A nanobody against a Sel1 repeat protein from Plectus sambesii

The target was a Sel1 repeat family protein from Plectus sambesii, possibly a single domain of it. The site was largely helical, with small alanines set among larger hydrophobic and polar side chains. The binder was a 120-residue nanobody (VHH). All structures and binding outcomes here were computed predictions, and none was measured in an assay.

Target sequence: MYGMGKGVPQSDEEAVKWSRKAAEQGYAEAQFIMGMMYQEGKGVPQSDEEAVKWYKKAAGQGLAEAQANLGVMYQNGQGVPRSDEEAVKWYKKAAGQGLAEAQAYLALINMEKPGDQ

Starting nanobody: DVQLVESGGGLVQPGGSLRLSCAASGDISSARGVGWYRQAPGKQRELVATIARSGGTEYADSVKGRFTISRDNAKNTVYLQMNSLRPEDTAVYYCNAILSGRGRGLKFYWGQGTLVTVSS

Predicted structure:
């Protein structure tokens, strides 16, 4: 994971160029990578709004990791207005595909449901 | 950041018991939920047990009655007591913590895992 980048090297910018080309061709994994790079400001200026745009494309294609990250963006109000309802919707899709973080989130809210939901 | 370190895995015979520990480097007493997950070879990671800050618990059907999750906030540690172990319980077991992040957001932390092998 971290073996490819050290601070702000030329490899981040090259990774962005390469990932953008694939993402524009519709490859969901590349769209997810573009979302992460914008969210972290790696190889591009940081932008939650751009991250959400790319995550929505990948999530719409069914990529579980993108669905979970989109859920996080709604949970946190990052790049979109905060919405627990939207967050749960996307986490349910990711959990249905077996993604552990989404399963953990849904287990948590299920345990909290009788109290104050 | 919080670091989670699992321990207590090992080789055990069917019918045996193990107690897994998850020690946290940061304070997890305020964590909204902490839990154990496992991943067997060739399978997706699955929920085993989780405990909410309120004390509510949830278990996978396959472990109900055999496994017990608990937490010791003074020691900043979460435990999984595993009794009546079966070969199908063989997996890498991961600790997870869900903390509040910025605003009302959530942050998810995972340990590196501890291997449990139940050998007939």
């Amino acid at each position: 994971m971290y073996g490819m980048g050290k601070g702000v090297p030329q490899s981040d910018e090259e990774a962005v160029k390469w990932s953008r080309k694939a993402a524009e061709q519709g490859y969901a994994e590349a769209q997810f990578i573009m979302g992460m790079m914008y969210q972290e400001g790696k190889g591009v200026p940081q932008s939650d709004e751009e991250a959400v745009k790319w995550y929505k494309k990948a999530a719409g294609q069914g990529l579980a990791e993108a669905q979970a990250n989109l859920g996080v963006m709604y949970q946190n109000g990052q790049g979109v207005p905060r919405s627990d309802e939207e967050a749960v919707k996307w986490y349910k899709k990711a959990a249905g595909q077996g993604l552990a973080e989404a399963q953990a989130y849904l287990a948590l809210i299920n345990m909290e449901k009788p109290g104050d939901q | 950041d919080v670091q989670l370190v699992e321990s207590g895995g090992g080789l055990v015979q069917p019918g045996g018991s193990l107690r897994l520990s998850c020690a946290a480097s940061g304070d997890i007493s305020s964590a909204r939920g902490v839990g154990w997950y496992r991943q067997a070879p060739g399978k997706q990671r699955e929920l085993v047990a989780t405990i909410a800050r309120s004390g509510g618990t949830e278990y996978a059907d396959s472990v109900k009655g055999r496994f017990t999750i608990s937490r010791d906030n003074a020691k900043n540690t979460v435990y999984l007591q595993m009794n009546s172990l079966r070969p199908e319980d063989t997996a890498v077991y991961y600790c997870n913590a869900i903390l509040s992040g910025r605003g009302r957001g959530l942050k998810f932390y995972w340990g590196q895992g501890t291997l449990v092998t139940v050998s007939s």

Residues are numbered sequentially along each chain, not by an antibody scheme. At the start, the nanobody lay along the target helix running from A100 to E112. Its framework residues W110, Y37 and L47 covered target A100, A104 and A107, respectively, while T50, A52 and E58 of CDR2 gathered around target M111. In CDR1, R32 rested on target L108 and formed a salt bridge with E112. In CDR3, I98 touched target A104 and L108, L106 touched Y105, and F108 touched E101. Each variant was compared with the template, meaning the best design up to that point, which was at first the starting nanobody.

The swap G56N in CDR2 tightened the predicted grip on the target. The glycine had only grazed target M111, whereas the asparagine made a hydrogen bond to its backbone. A short amide side chain suits an exposed backbone group, and this added bond probably explained the gain. The variant became the template.

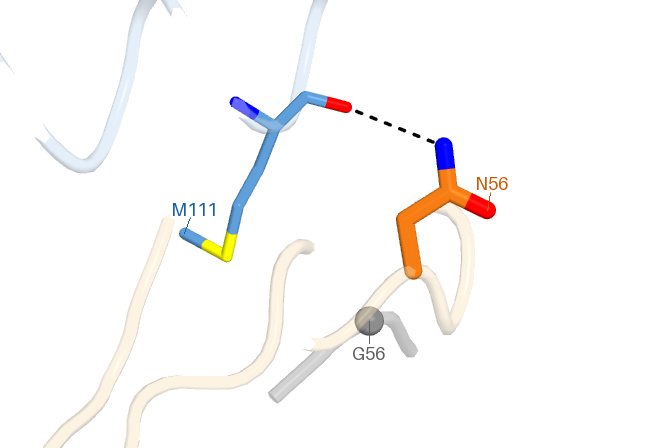
G56N beside target M111, with the old side chain in gray, the new one in orange and target residues in blue, as in all the close-ups. Throughout, dashed lines are the polar contacts of just the one model drawn; the discussion ignores those that don't recur across predictions.

Variant R32G+S54T+N56G had a far lower predicted affinity than the template. Before the swaps, R32 had supplied its contact with target L108 and its salt bridge to E112, N56 had bonded to the M111 backbone, and S54 in CDR2 had brushed M111. Afterwards the nanobody could not be placed with confidence. Removing two polar anchors from one end of the site was a plausible cause, but no single swap could be blamed. The template was kept.

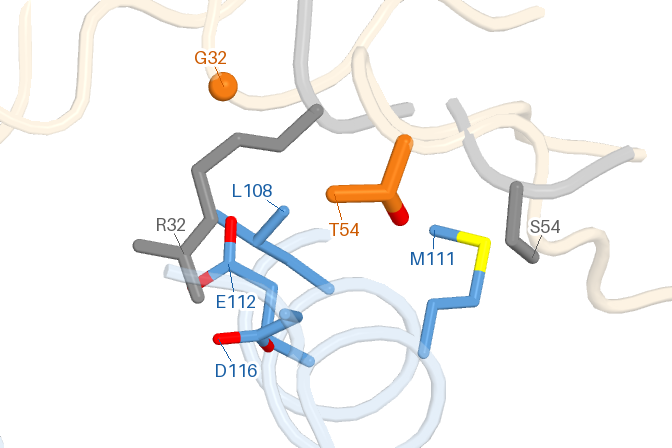
R32G and S54T, with target L108, M111, E112 and D116.

Applied to CDR3, G105F was predicted to benefit binding. The glycine had skimmed target Q75 and N76, while the phenyl ring lay against Q39, N69, V72 and M73, extending the interface onto neighboring helices. Burying a ring against this partly hydrophobic patch was the likely benefit. Binder R104 also left the vicinity of the like-charged target R82. Binder Y37 moved from target A104 to A100 and Q103, and binder R45 lost its contact with A100. G105F was carried forward.

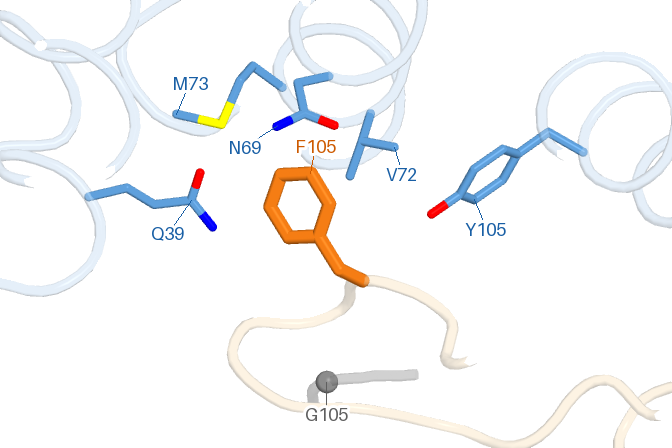
G105F with target Q39, N69, V72, M73 and Y105, the old binder laid onto the new pose.

When G103S+K107P was introduced into CDR3, predicted binding improved. Neither position did much directly: G103 had lightly touched target Q39 and Q78 and the serine held no steady contact, while the proline just reached M36 where the lysine had held none. The pose shifted, bringing binder L47 onto target A104, T50 onto L108 and I98 onto Y105, at the cost of hydrogen bonds from binder Y37 and R45. Both swaps restrict backbone freedom and may have favored a useful loop shape, though their effects were not separated. The pair joined the template.

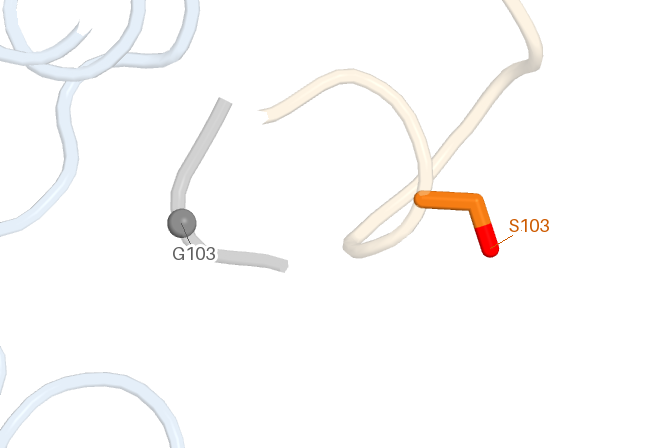
G103S, with the old binder laid onto the new pose and no target residue near enough to draw.

The pair G33A+F108V greatly loosened the modelled grip. In CDR1, the alanine added a faint contact with target M111 to the one the glycine had with L108. In CDR3, the valine still met target E101 and Y105, but with a much smaller side chain. The nanobody shifted, so that its Y37 left target A100 and its L47 left Q103 and A104. New backbone hydrogen bonds, from binder R45 to target Q103 and from R104 to Q39, apparently did not compensate. The pair was set aside.

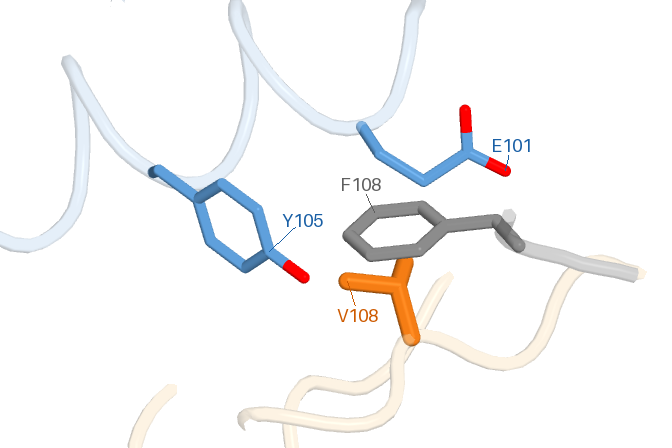
F108V with target E101 and Y105, the old binder laid onto the new pose.

Variant R104G had about the same predicted affinity as the template. This CDR3 residue made a backbone hydrogen bond to target Y105 both before and after the swap, which suggested that the arginine side chain added little in this pose. The template retained R104.

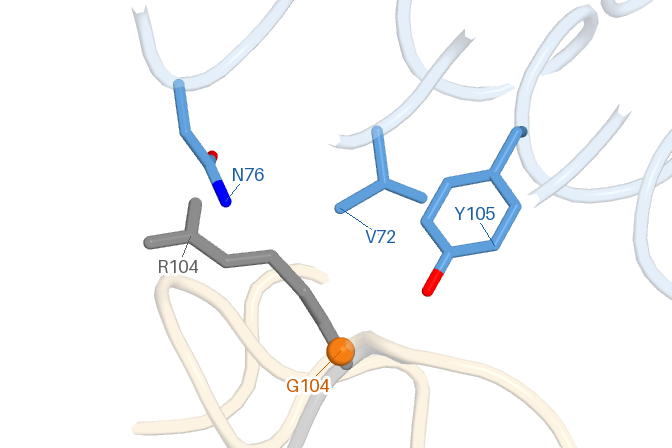
R104G with target V72, N76 and Y105.

On its own, F108V was predicted to be strongly detrimental. The valine kept the ring's partners, target E101 and Y105, but the pose moved and binder Y37 and L47 lost the same contacts as with G33A+F108V. Binder L106 gained target V72, W110 gained A100, and R45 bonded to Q103. In this template, the bulk of the ring seemed to help seat the framework on the helix, and F108 stayed.

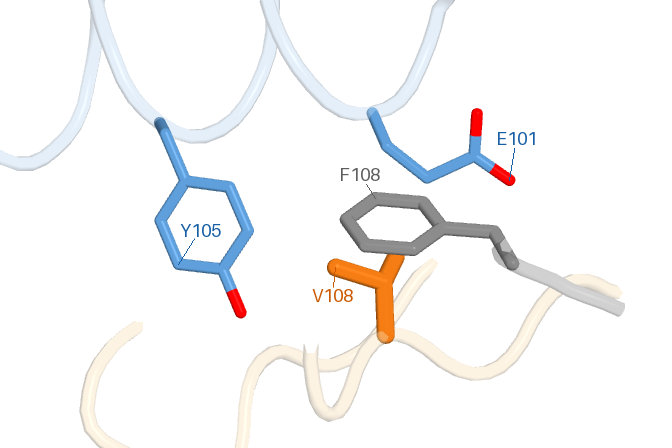
F108V alone with target E101 and Y105, the old binder laid onto the new pose.

With S30G in CDR1, predicted binding declined sharply. Neither residue had a steady contact with the target, so direct contacts did not explain the result. Elsewhere, binder G101 gained a backbone bond to target N76, but R104 lost its bond to Y105, F105 left Q39, and framework Q44 left G98. A more flexible CDR1 might have unsettled the adjacent CDR3. The swap was dropped.

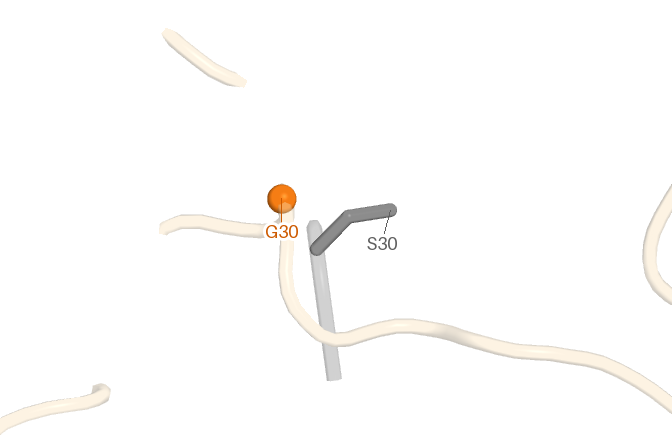
S30G, with no target residue near enough to draw.

Combining E58I+F108V left the predicted grip much looser. The isoleucine in CDR2 lay on target A107 and M111, as the glutamate had, and the valine again met E101 and Y105. Binder W110 gained target A100, but the familiar Y37 and L47 contacts disappeared. Since F108V alone had done similar damage, little could be concluded about E58I except that it offered no rescue. Neither swap was kept.

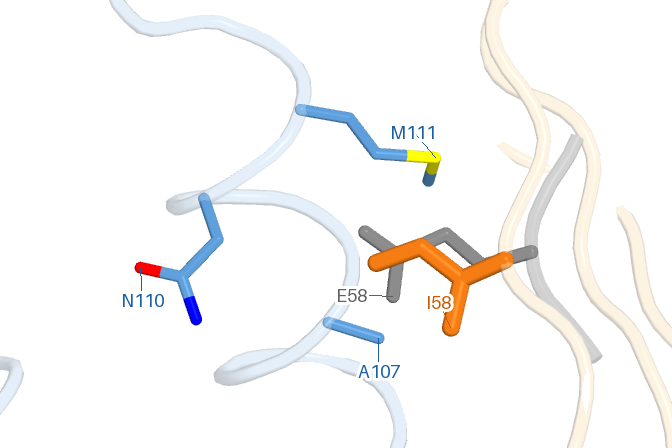
E58I with target A107, N110 and M111.

Variant S100E showed a far lower predicted affinity than the template. This CDR3 position made no lasting target contact with either side chain, yet binder Q44 lost target G98, L47 lost A104, and E58 lost A107. A larger, charged residue may have disturbed the loop or been unwelcome near an acidic target, but the contacts did not settle the cause. S100 remained.

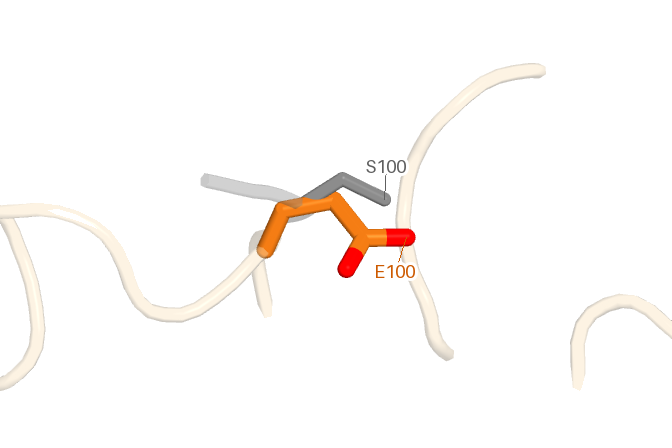
S100E, with no target residue near enough to draw.

Taken alone, G33A was predicted to harm binding severely. As before, the alanine only brushed target L108 and M111, where the glycine had brushed L108. Binder T50 lost target L108, Q44 lost G98, and R104 lost its backbone bond to Y105. Even a methyl group seemed hard to accommodate in this template, which was left unchanged.

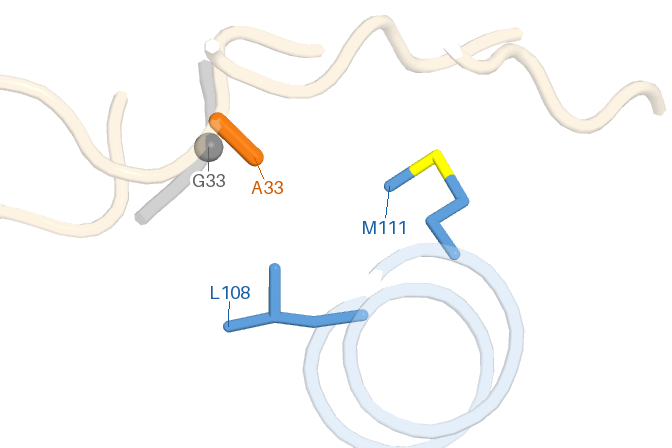
G33A with target L108 and M111.

When P107Y was introduced into CDR3, modelled binding fell steeply. The proline's light touch on target M36 vanished, and the tyrosine found no stable partner. The pose shifted, taking binder L47 off target Q103 and A104 and T50 off L108, although L106 gained Y105, F108 gained A104, and R45 bonded to Q103. This was consistent with the proline shaping the loop more than touching the target. P107 was retained.

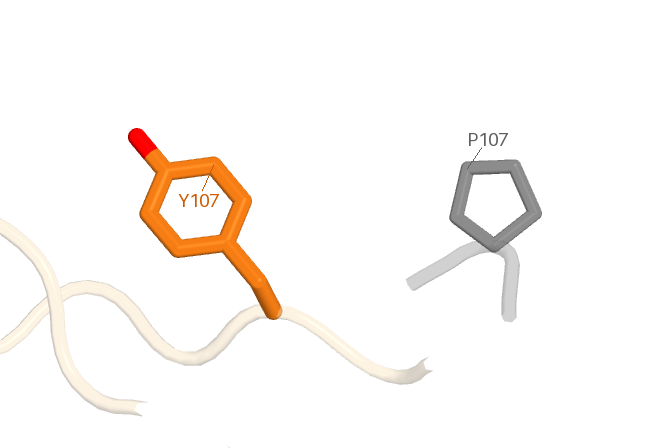
P107Y, with the old binder laid onto the new pose and no target residue near enough to draw.

Together, G33A+R104G+F108V tightened the predicted grip. A33 again grazed target L108 and M111, and V108 again met E101 and Y105. The pose shifted with the same Y37 and L47 losses as in the other valine variants, and binder R45 bonded to target Q103. This time, however, the backbone bond at binder position 104 moved from target Y105 to N76, and binder S103 settled against Q39 and bonded to it through the backbone.

The only difference from the much poorer G33A+F108V was R104G, which had been neutral alone. Glycine probably let CDR3 adopt a shape that paid off in the shifted pose, so the value of each swap depended on its company. Whether G33A was needed was not tested. All three entered the template.

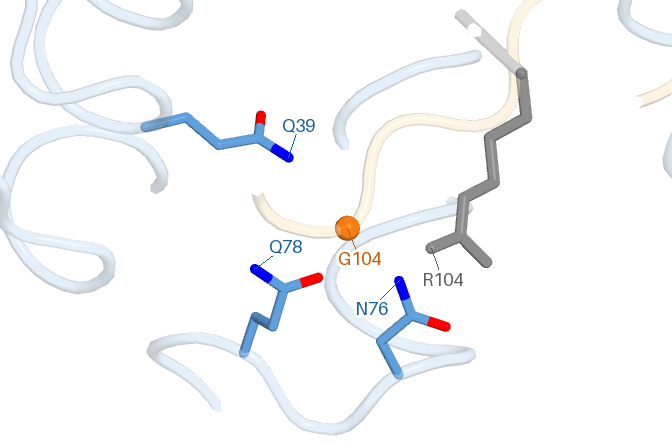
R104G in the triple variant with target Q39, N76 and Q78, the old binder laid onto the new pose.

Variant F105S had a lower predicted affinity than this new template. The CDR3 phenylalanine had by now come to rest on target M36, Q39 and E40, and the serine barely reached Q39. As with the earlier glycine, a small residue apparently left this patch uncovered. F105 stayed.

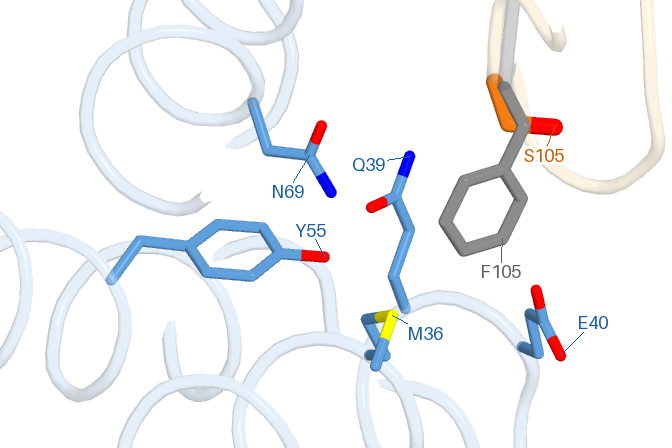
F105S with target M36, Q39, E40, Y55 and N69.

In CDR2, E58N was predicted to be detrimental. The glutamate had spanned target A107 and M111, while the shorter asparagine reached only M111. Binder L47 picked up A107, but N56 lost its bond to the M111 backbone, W110 lost its bond to E101, and I98 left Y105. The glutamate's reach may have mattered, though its charge was removed at the same time. E58 was kept.

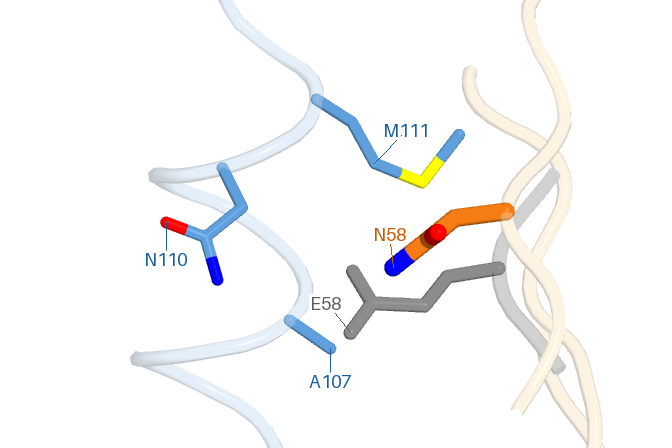
E58N with target A107, N110 and M111.

With T50F+F105Y, predicted binding declined. In CDR2, F50 spread over target A107, L108 and M111, where the threonine had touched only M111. In CDR3, the tyrosine left target M36 and E40, lay on Q39, N69, V72, M73 and Q78, and made a hydrogen bond to Q78. The pose shifted and binder A33, Y37 and L47 gained packing, but A52 and N56 lost their hold on target M111 and R45 lost its bond to Q103. The larger residues may have displaced established anchors, though neither swap was isolated. The template stood.

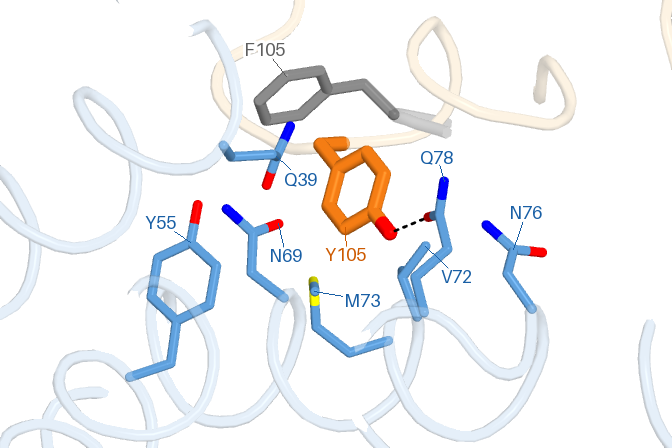
F105Y with target Q39, Y55, N69, V72, M73, N76 and Q78.

The combination S54G+I98L+G104N greatly loosened the predicted grip. Position 54 in CDR2 merely traded a faint contact with target Q117 for one with D116. In CDR3, L98 kept target Y105 and L108 but lost A104, and N104 gave up the backbone bond to N76 for glancing contacts with Q39, E40, N69 and Y105. The pose moved, and binder S103 lost its bonds to target Q39 and Q78. This fitted a need for glycine at 104 in this loop arrangement, but the other swaps could have contributed. None was adopted.

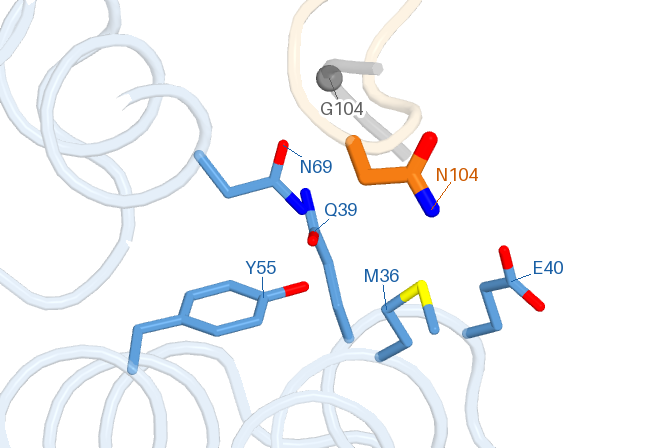
G104N with target M36, Q39, E40, Y55 and N69, the old binder laid onto the new pose.

The best design overall was the template reached with G33A+R104G+F108V, which differed from the start by G33A+G56N+G103S+R104G+G105F+K107P+F108V. It was predicted to bind far better than the starting nanobody, and its modelled interface was confident.

Final nanobody: DVQLVESGGGLVQPGGSLRLSCAASGDISSARAVGWYRQAPGKQRELVATIARSGNTEYADSVKGRFTISRDNAKNTVYLQMNSLRPEDTAVYYCNAILSGRSGFLPVYWGQGTLVTVSS

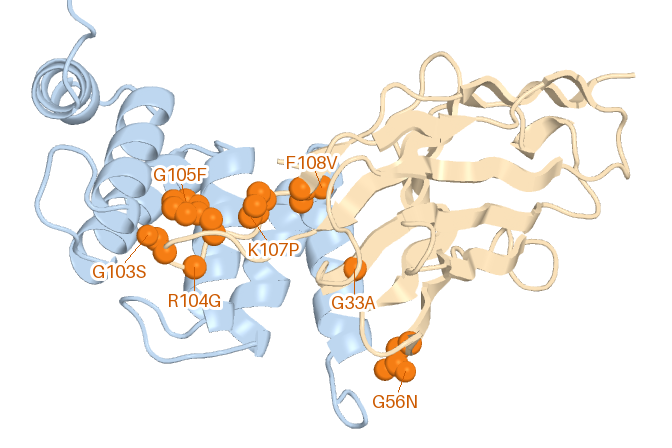
The whole final complex, with the target in pale blue, the binder in pale orange and the side chains that differ from the start as orange spheres.

The predictions favored a binder that covered the target helix from A100 to E112 and reached the neighboring helices with CDR3. Around target M111, they favored compact T50 and A52, an asparagine at 56 to bond to the backbone, and the longer glutamate over asparagine at 58. Binder R32 paired with target E112 and covered L108, though it was never tested alone. Hydrophobic I98, L106 and V108 surrounded target Y105, while framework Y37 and W110 covered A104 and A100, and R45 and L47 made backbone bonds to Q103. In CDR3, the predictions favored phenylalanine at 105 against target M36, Q39 and E40, proline at 107, and serine and glycine at 103 and 104 for backbone bonds to Q39, Q78 and N76.

They disfavored a small residue at binder position 105, the T50F+F105Y pair, and swaps such as S30G, S100E and P107Y, which disturbed the interface from positions that scarcely touched the target. Alanine at 33 and valine at 108 were favored only as a set with glycine at 104, and were best avoided while R104 remained.